Substitutions in a minibinder against a Haloquadratum walsbyi glycoprotein

The target is a secreted glycoprotein from Haloquadratum walsbyi, or possibly one domain of it.

Target sequence: MNRRKFLAAIGFFSLGGCSSSSEQELLIDSDFFVINSCDTVVQGSVRIKDENGGTIDQEGFLVDSGETSIFTARLQDTEEIIITVDLDHPEETTYDQTEIPAHSEEYEIDIHSDGIDVEWTDY

Starting binder sequence: MSYREIWRAMLDIVDRLDDEAAERAVESVGYLAAYGAPSAALEALPEEFRALSYRLQRSLGNAYASYVRLRRRVERRRERRRRQQQ

Computed backbone of the complex, before any changes:
């Protein structure tokens, strides 16, 4: 019983709504991996902004210590993005990383007790 | 070992596998993420890959993330090789 629900949930999370594209789009779909490298649960939100500070996407997260969660966002036609992490737990704080190229399909947002580390994969 | 370390080590191994074994590696991690238990396909893979897979077994989130990334990597490798077979 739980295994059938589990399989449906994984299939539902994996690909259902994220693979669509239109014939005129210059945009790419990108995966954002929220990685908790703290020794406690982290809760907050990630905001993806274009280089002018306009919000492209915003996603909440609740990630146990040592775990990873994923969300997908369609990046706009922009050269760079800004990634803002608004942390609510363990402490209320905000981290920004600027000058992130918008051409990757995979971004890692690694949350530490003293900051964030953003990396991306070039294929 | 952190998720990022596990993923990078798995990637190094998969990059050295032939296409058939790489597909089995993707399938085995997908099975692990779906069921929380190893599949028979895992036993046919190198011991170092199996050890990393057992580390992932503790975490649905990390197993799923690894599956998504491995699948994408192997698919892109196959596309590159197909284009170069001309």

Nothing here is measured in a lab: the structures and the effects of all substitutions are computed predictions.

Problem: Is the binder's Arg71Tyr variant a gain, a loss or neutral for predicted binding?

Solution: A loss. Arg71, in binder helix 5, has no stable partner on the target. Tyrosine reaches target Phe13, and contacts appear near the target's N-terminus, but binder Arg72 and Arg76 stop packing against target Glu106 and Tyr123, respectively. The new contacts may not repay those losses. The starting design remains the parent, the best design so far.

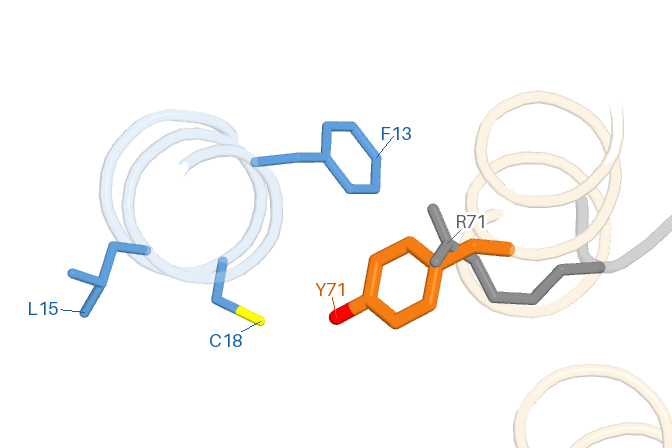
Arg71Tyr, with the old side chain gray, the new one orange, and target Phe13, Leu15 and Cys18 blue. Dashes in these pictures mark polar contacts in a single prediction; the text counts only contacts that most of the models share.

Problem: Should I prioritize Ser59Asp with Leu60Ile when choosing which binders to make?

Solution: No, predicted binding falls sharply. In the parent, loop residue Ser59 hydrogen-bonds to target Glu67, while neighboring Leu60 only grazes target Phe6. The variant cannot be placed reliably on the target. Repulsion between aspartate and Glu67 is a plausible cause, although the two substitutions are not tested separately.

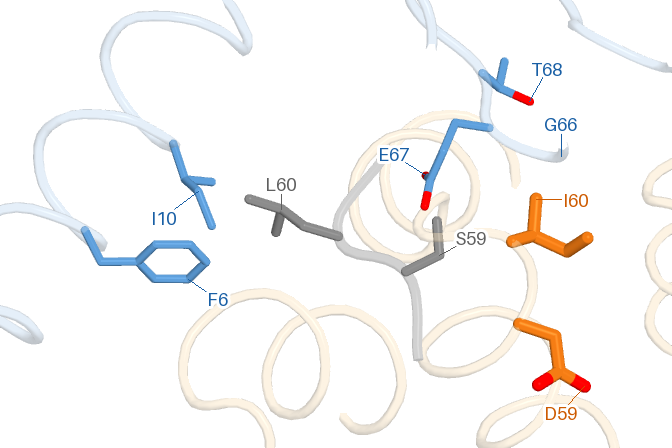
Ser59Asp and Leu60Ile, overlaid on the parent's pose near target Phe6, Ile10 and Glu67.

Problem: My colleague wonders whether Ala33Leu with Arg72Ala binds more poorly or more strongly than the parent. What is your opinion?

Solution: It is predicted to bind far more poorly. Binder Ala33, in helix 2, only brushes target Phe6 and Ile10, whereas Arg72, in helix 5, forms salt bridges with target Asp31 and Glu106. No dependable complex emerges. Removing the charge that meets this acidic patch probably hurts, though the bulkier leucine may contribute.

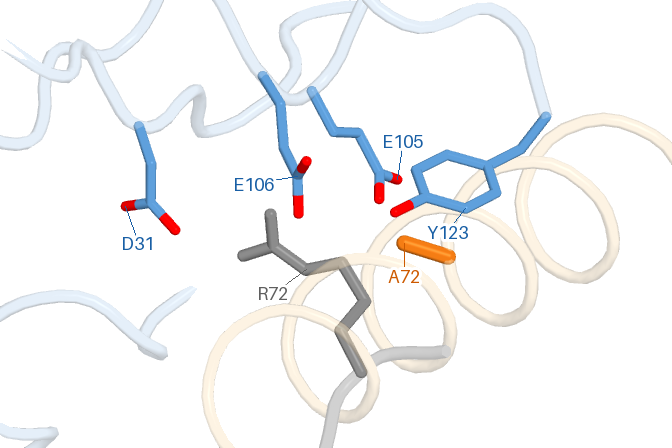
Arg72Ala, overlaid on the parent's pose near target Asp31, Glu105 and Glu106.

Problem: What verdict describes the predicted binding consequence of Arg8Tyr with Asn62Tyr?

Solution: Decline, and a steep one. Binder Arg8, in helix 1, pairs with target Glu108 and Glu119. Binder Asn62, early in helix 5, hydrogen-bonds to the backbone of target Gly66 and Thr68 and to the Thr68 side chain. The variant's placement is uncertain. Lost salt bridges or a ring too large for the asparagine's site could be responsible, and this pair alone cannot say which.

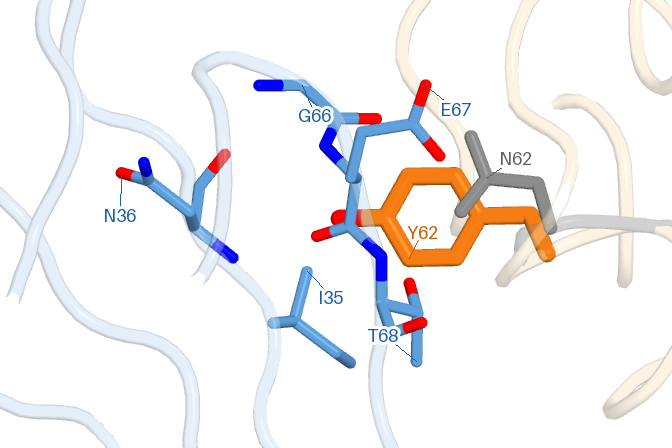
Asn62Tyr, overlaid on the parent's pose near target Gly66, Glu67 and Thr68.

Problem: Would Tyr3Arg disrupt or enhance binding to the target?

Solution: It severely disrupts predicted binding. Tyr3, in binder helix 1, rests against target Ile35 and Thr68, and with arginine there is no convincing docked arrangement. A flexible, charged side chain is presumably a poor replacement for a ring on this uncharged patch.

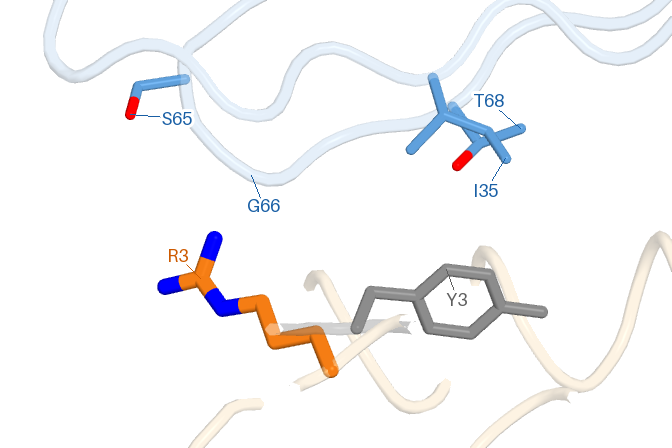
Tyr3Arg beside target Ile35, Ser65, Gly66 and Thr68.

Problem: Should Arg69Val be labelled a gain, a loss or neutral?

Solution: A large predicted loss. Arg69, in binder helix 5, lies against target Phe33 and forms salt bridges with target Glu106 and Glu108. Valine offers a nonpolar surface but neither reach nor charge, which may be why the variant finds no reliable position.

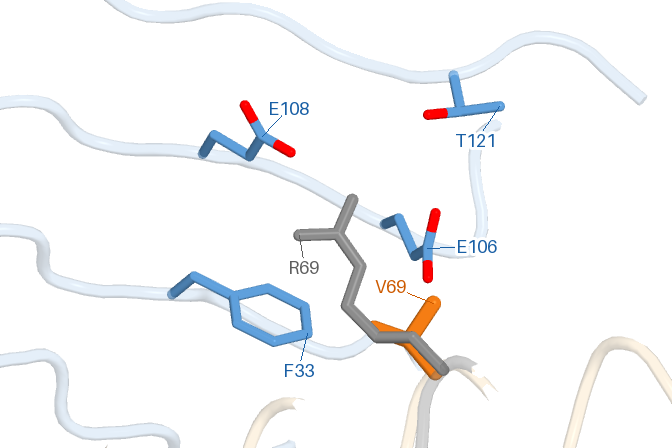
Arg69Val beside target Phe33, Glu106 and Glu108.

Problem: Does Tyr35Ile with Ala65Asp deserve priority among binders to make?

Solution: No, expected binding drops a long way. Binder Tyr35, in helix 2, touches target Leu7, and Ala65, in helix 5, nestles among target Phe33, Thr68 and Ile70. The variant has no trustworthy pose. Burying a carboxylate in that largely hydrophobic spot is likely costly, but an effect of Tyr35Ile cannot be excluded.

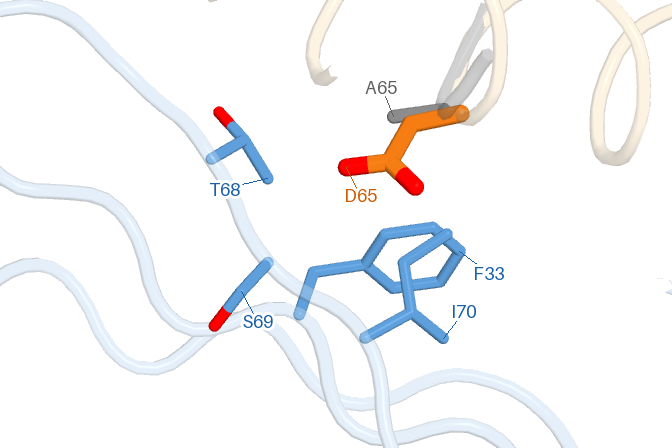
Ala65Asp, overlaid on the parent's pose near target Phe33, Thr68 and Ile70.

Problem: A colleague and I disagree over whether Arg69Asn binds better or worse than the parent. Which is it?

Solution: Far worse, according to the prediction, which cannot settle on a complex. Asparagine can form hydrogen bonds but, like valine, is short and neutral. Together the two variants suggest that binder position 69 needs length and positive charge to lie along target Phe33 and reach the two glutamates.

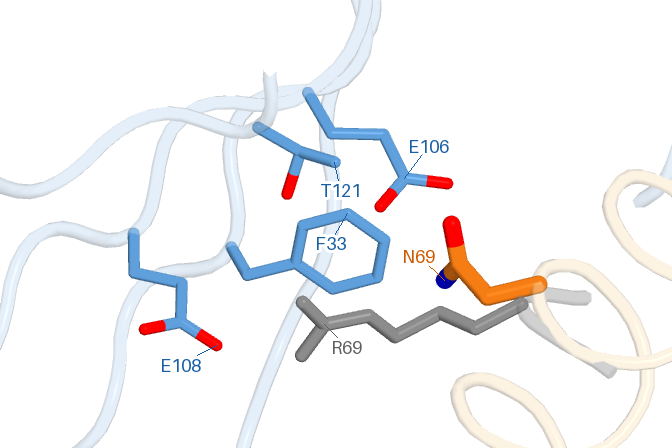
Arg69Asn, overlaid on the parent's pose near target Phe33, Glu106 and Glu108.

Problem: What does Arg8Tyr alone mean for predicted binding?

Solution: Improvement. Binder position 8 trades salt bridges with target Glu108 and Glu119 for a hydrogen bond to Glu108, and packing against target Glu106 passes from binder Arg72 to Arg69. These contacts do not readily explain the gain, though the charge may be dispensable because binder Arg4 already pairs with both of Arg8's partners. The result also points to Asn62Tyr as the likely culprit in the earlier pair. Arg8Tyr joins the parent.

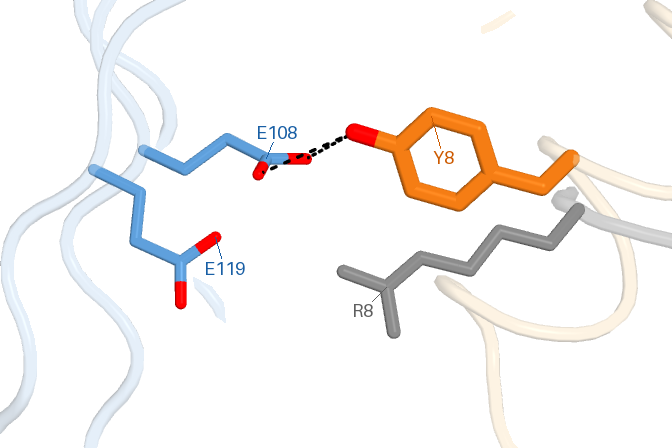
Arg8Tyr beside target Glu108 and Glu119.

Problem: Would Arg72Ile enhance binding, disrupt it or leave it undisturbed?

Solution: Modelled binding is badly disrupted. In the current parent, Arg72 forms salt bridges with target Asp31, Glu105 and Glu106. Isoleucine cannot pair with these acids, and the variant docks with no certainty. As with the earlier pair containing Arg72Ala, the missing charge seems the likeliest cause.

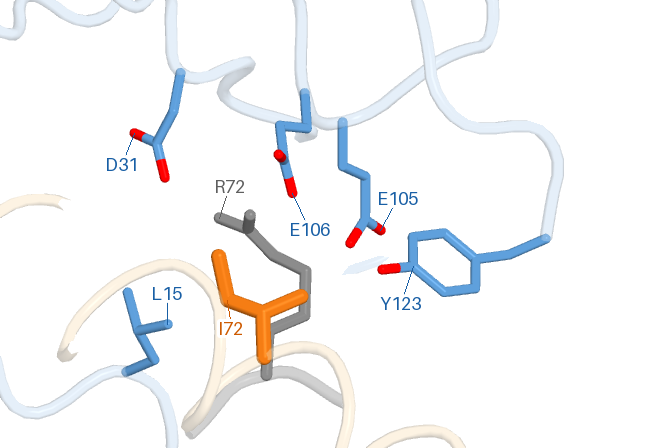
Arg72Ile beside target Asp31, Glu105 and Glu106.

Problem: Does Arg73Gly count as a gain, a loss or neutral?

Solution: A large loss in predicted binding. Binder Arg73 leans on target Tyr123, and with glycine the complex is poorly defined. Glycine removes that contact and also tends to destabilize helices, so it may loosen helix 5 right beside the binder's salt bridges.

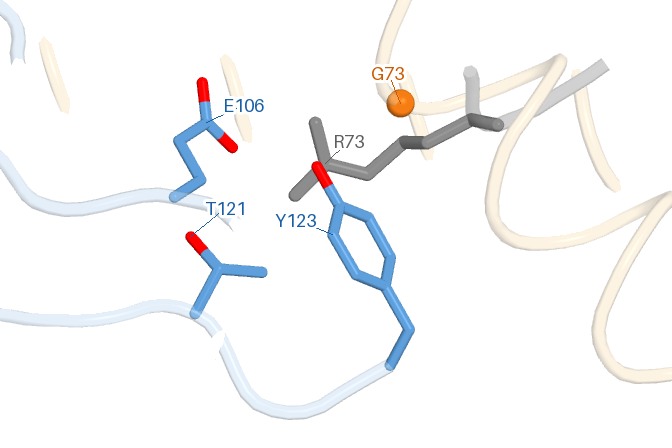
Arg73Gly beside target Glu106, Thr121 and Tyr123.

Problem: Should I prioritize Glu75Tyr with Arg76Lys?

Solution: Yes, predicted binding rises. Both positions lie in binder helix 5. Glu75 has no lasting target contact, whereas Tyr75 meets target Cys18. Lys76 keeps arginine's salt bridge to target Glu105 and adds packing against target Tyr123, while binder Arg72 regains its packing against target Glu106. A closer fit may explain the gain, but this variant cannot divide the credit. Both substitutions are carried forward.

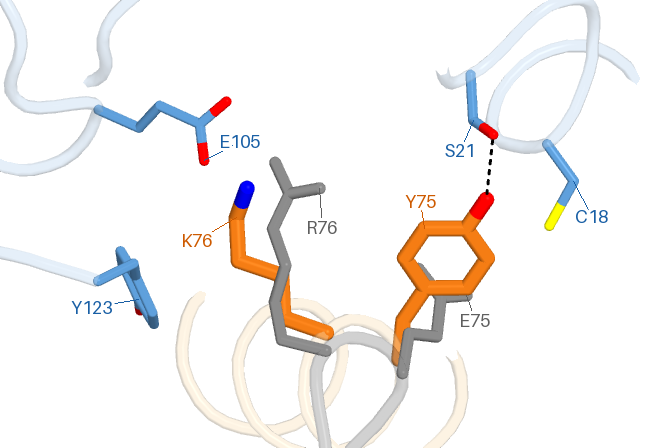
Glu75Tyr and Arg76Lys beside target Cys18, Glu105 and Tyr123.

Problem: My colleague asks how the reversion Lys76Arg binds compared with the parent. What would you say?

Solution: It is expected to bind more poorly. Arginine retains the salt bridge to target Glu105 but loses the contact with target Tyr123. Because binder Tyr75 stays in place, this variant isolates a benefit of lysine in this setting, apparently from fit, since the charge is the same. The parent keeps Lys76.

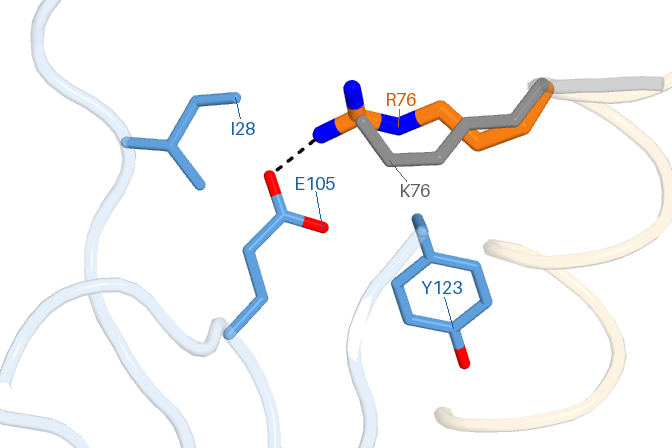
Lys76Arg beside target Ile28, Glu105 and Tyr123.

Problem: Which verdict sums up the predicted effect of Tyr8Arg with Gly61Arg?

Solution: Decline. Binder Tyr8 packs against and hydrogen-bonds to target Glu108, whereas the restored arginine pairs with target Glu119. Binder Gly61, early in helix 5, scarcely meets the target, while Arg61 hydrogen-bonds to the backbone of target Leu62, and the binder shifts position. Undoing the helpful Arg8Tyr probably contributes, leaving the effect of Gly61Arg unresolved.

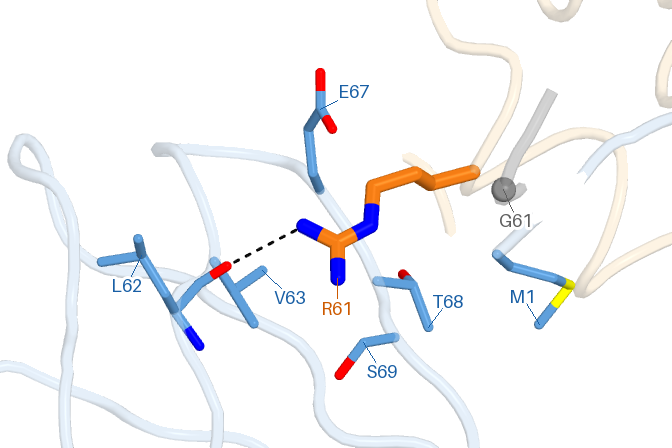
Gly61Arg beside target Met1, Leu62, Glu67 and Thr68.

Problem: Would Trp7Arg with Tyr64Arg disrupt binding or strengthen it?

Solution: Predicted binding is greatly disrupted. Binder Trp7, in helix 1, has no steady partner, and Arg7 gains contact with target Phe33 and salt bridges to target Glu106 and Glu108. In helix 5, however, Tyr64 packs against target Met1, Phe6 and Ile70, whereas Arg64 merely skims Ile70. The binder moves, making some new contacts, but its Tyr3 and Arg4 leave target Ile35. The added salt bridges seem not to compensate for lost hydrophobic packing, though neither substitution can be blamed alone.

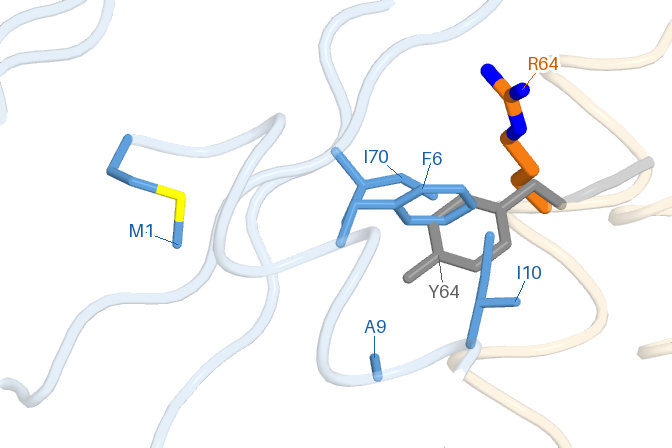
Tyr64Arg beside target Met1, Phe6 and Ile70.

Problem: Is Tyr64Leu with Arg69Lys a gain, a loss or neutral?

Solution: A predicted gain. Binder Leu64 gives up target Met1 and Phe6 but holds Ile70. Binder Lys69 preserves the contact with target Phe33 and the salt bridges to Glu106 and Glu108, consistent with a need for length and charge. Binder Trp7 now packs against target Ile35 and Thr68, and binder Val68 against target Phe33, while binder Tyr3, Asn62 and Ala65 shed some contact. This repacking may underlie the gain, which belongs to the pair. Both substitutions are kept.

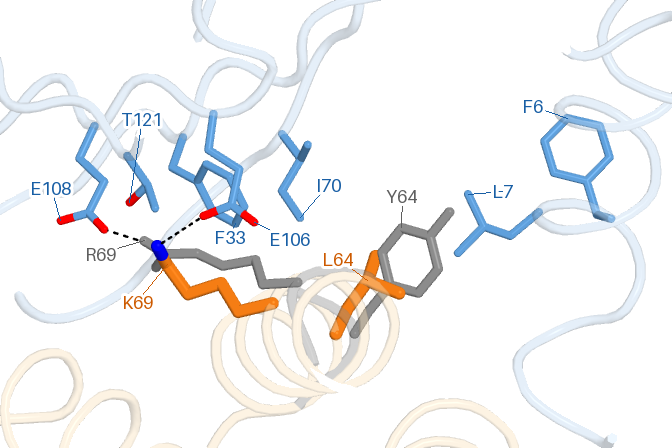
Tyr64Leu and Arg69Lys beside target Phe33, Ile70, Glu106 and Glu108.

The best design overall carries Arg8Tyr, Tyr64Leu, Arg69Lys, Glu75Tyr and Arg76Lys. Its interface is modelled with confidence, and it is predicted to bind far better than the starting design.

Final binder sequence: MSYREIWYAMLDIVDRLDDEAAERAVESVGYLAAYGAPSAALEALPEEFRALSYRLQRSLGNALASYVKLRRRVYKRRERRRRQQQ

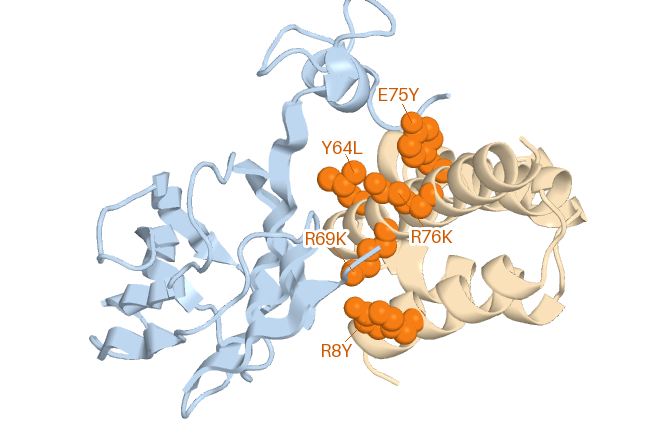
The final complex, with the target pale blue, the binder pale orange and the side chains that differ from the start as orange spheres.

The predictions favor long, positive side chains along binder helix 5, facing target Asp31, Glu105, Glu106 and Glu108: lysine or arginine at 69, arginine at 72 and preferably lysine at 76, with Arg73 against target Tyr123. In binder helix 1, Arg4 pairs with target Glu108, Asp110 and Glu119, yet position 8 does better with tyrosine, so extra positive charge is not always rewarded.

Over target Phe33, Ile35 and Ile70, the favored design places nonpolar Trp7, Leu64, Ala65 and Val68. Its small polar Ser59 and Asn62 supply hydrogen bonds to the target strand from Gly66 to Thr68.

The predictions argue against short, neutral residues at binder positions 69 and 72, glycine at 73 and arginine at 3. Less certainly, because the evidence comes from paired substitutions, they also disfavor aspartate at 59 or 65, a bulky ring at 62 and arginine at 64.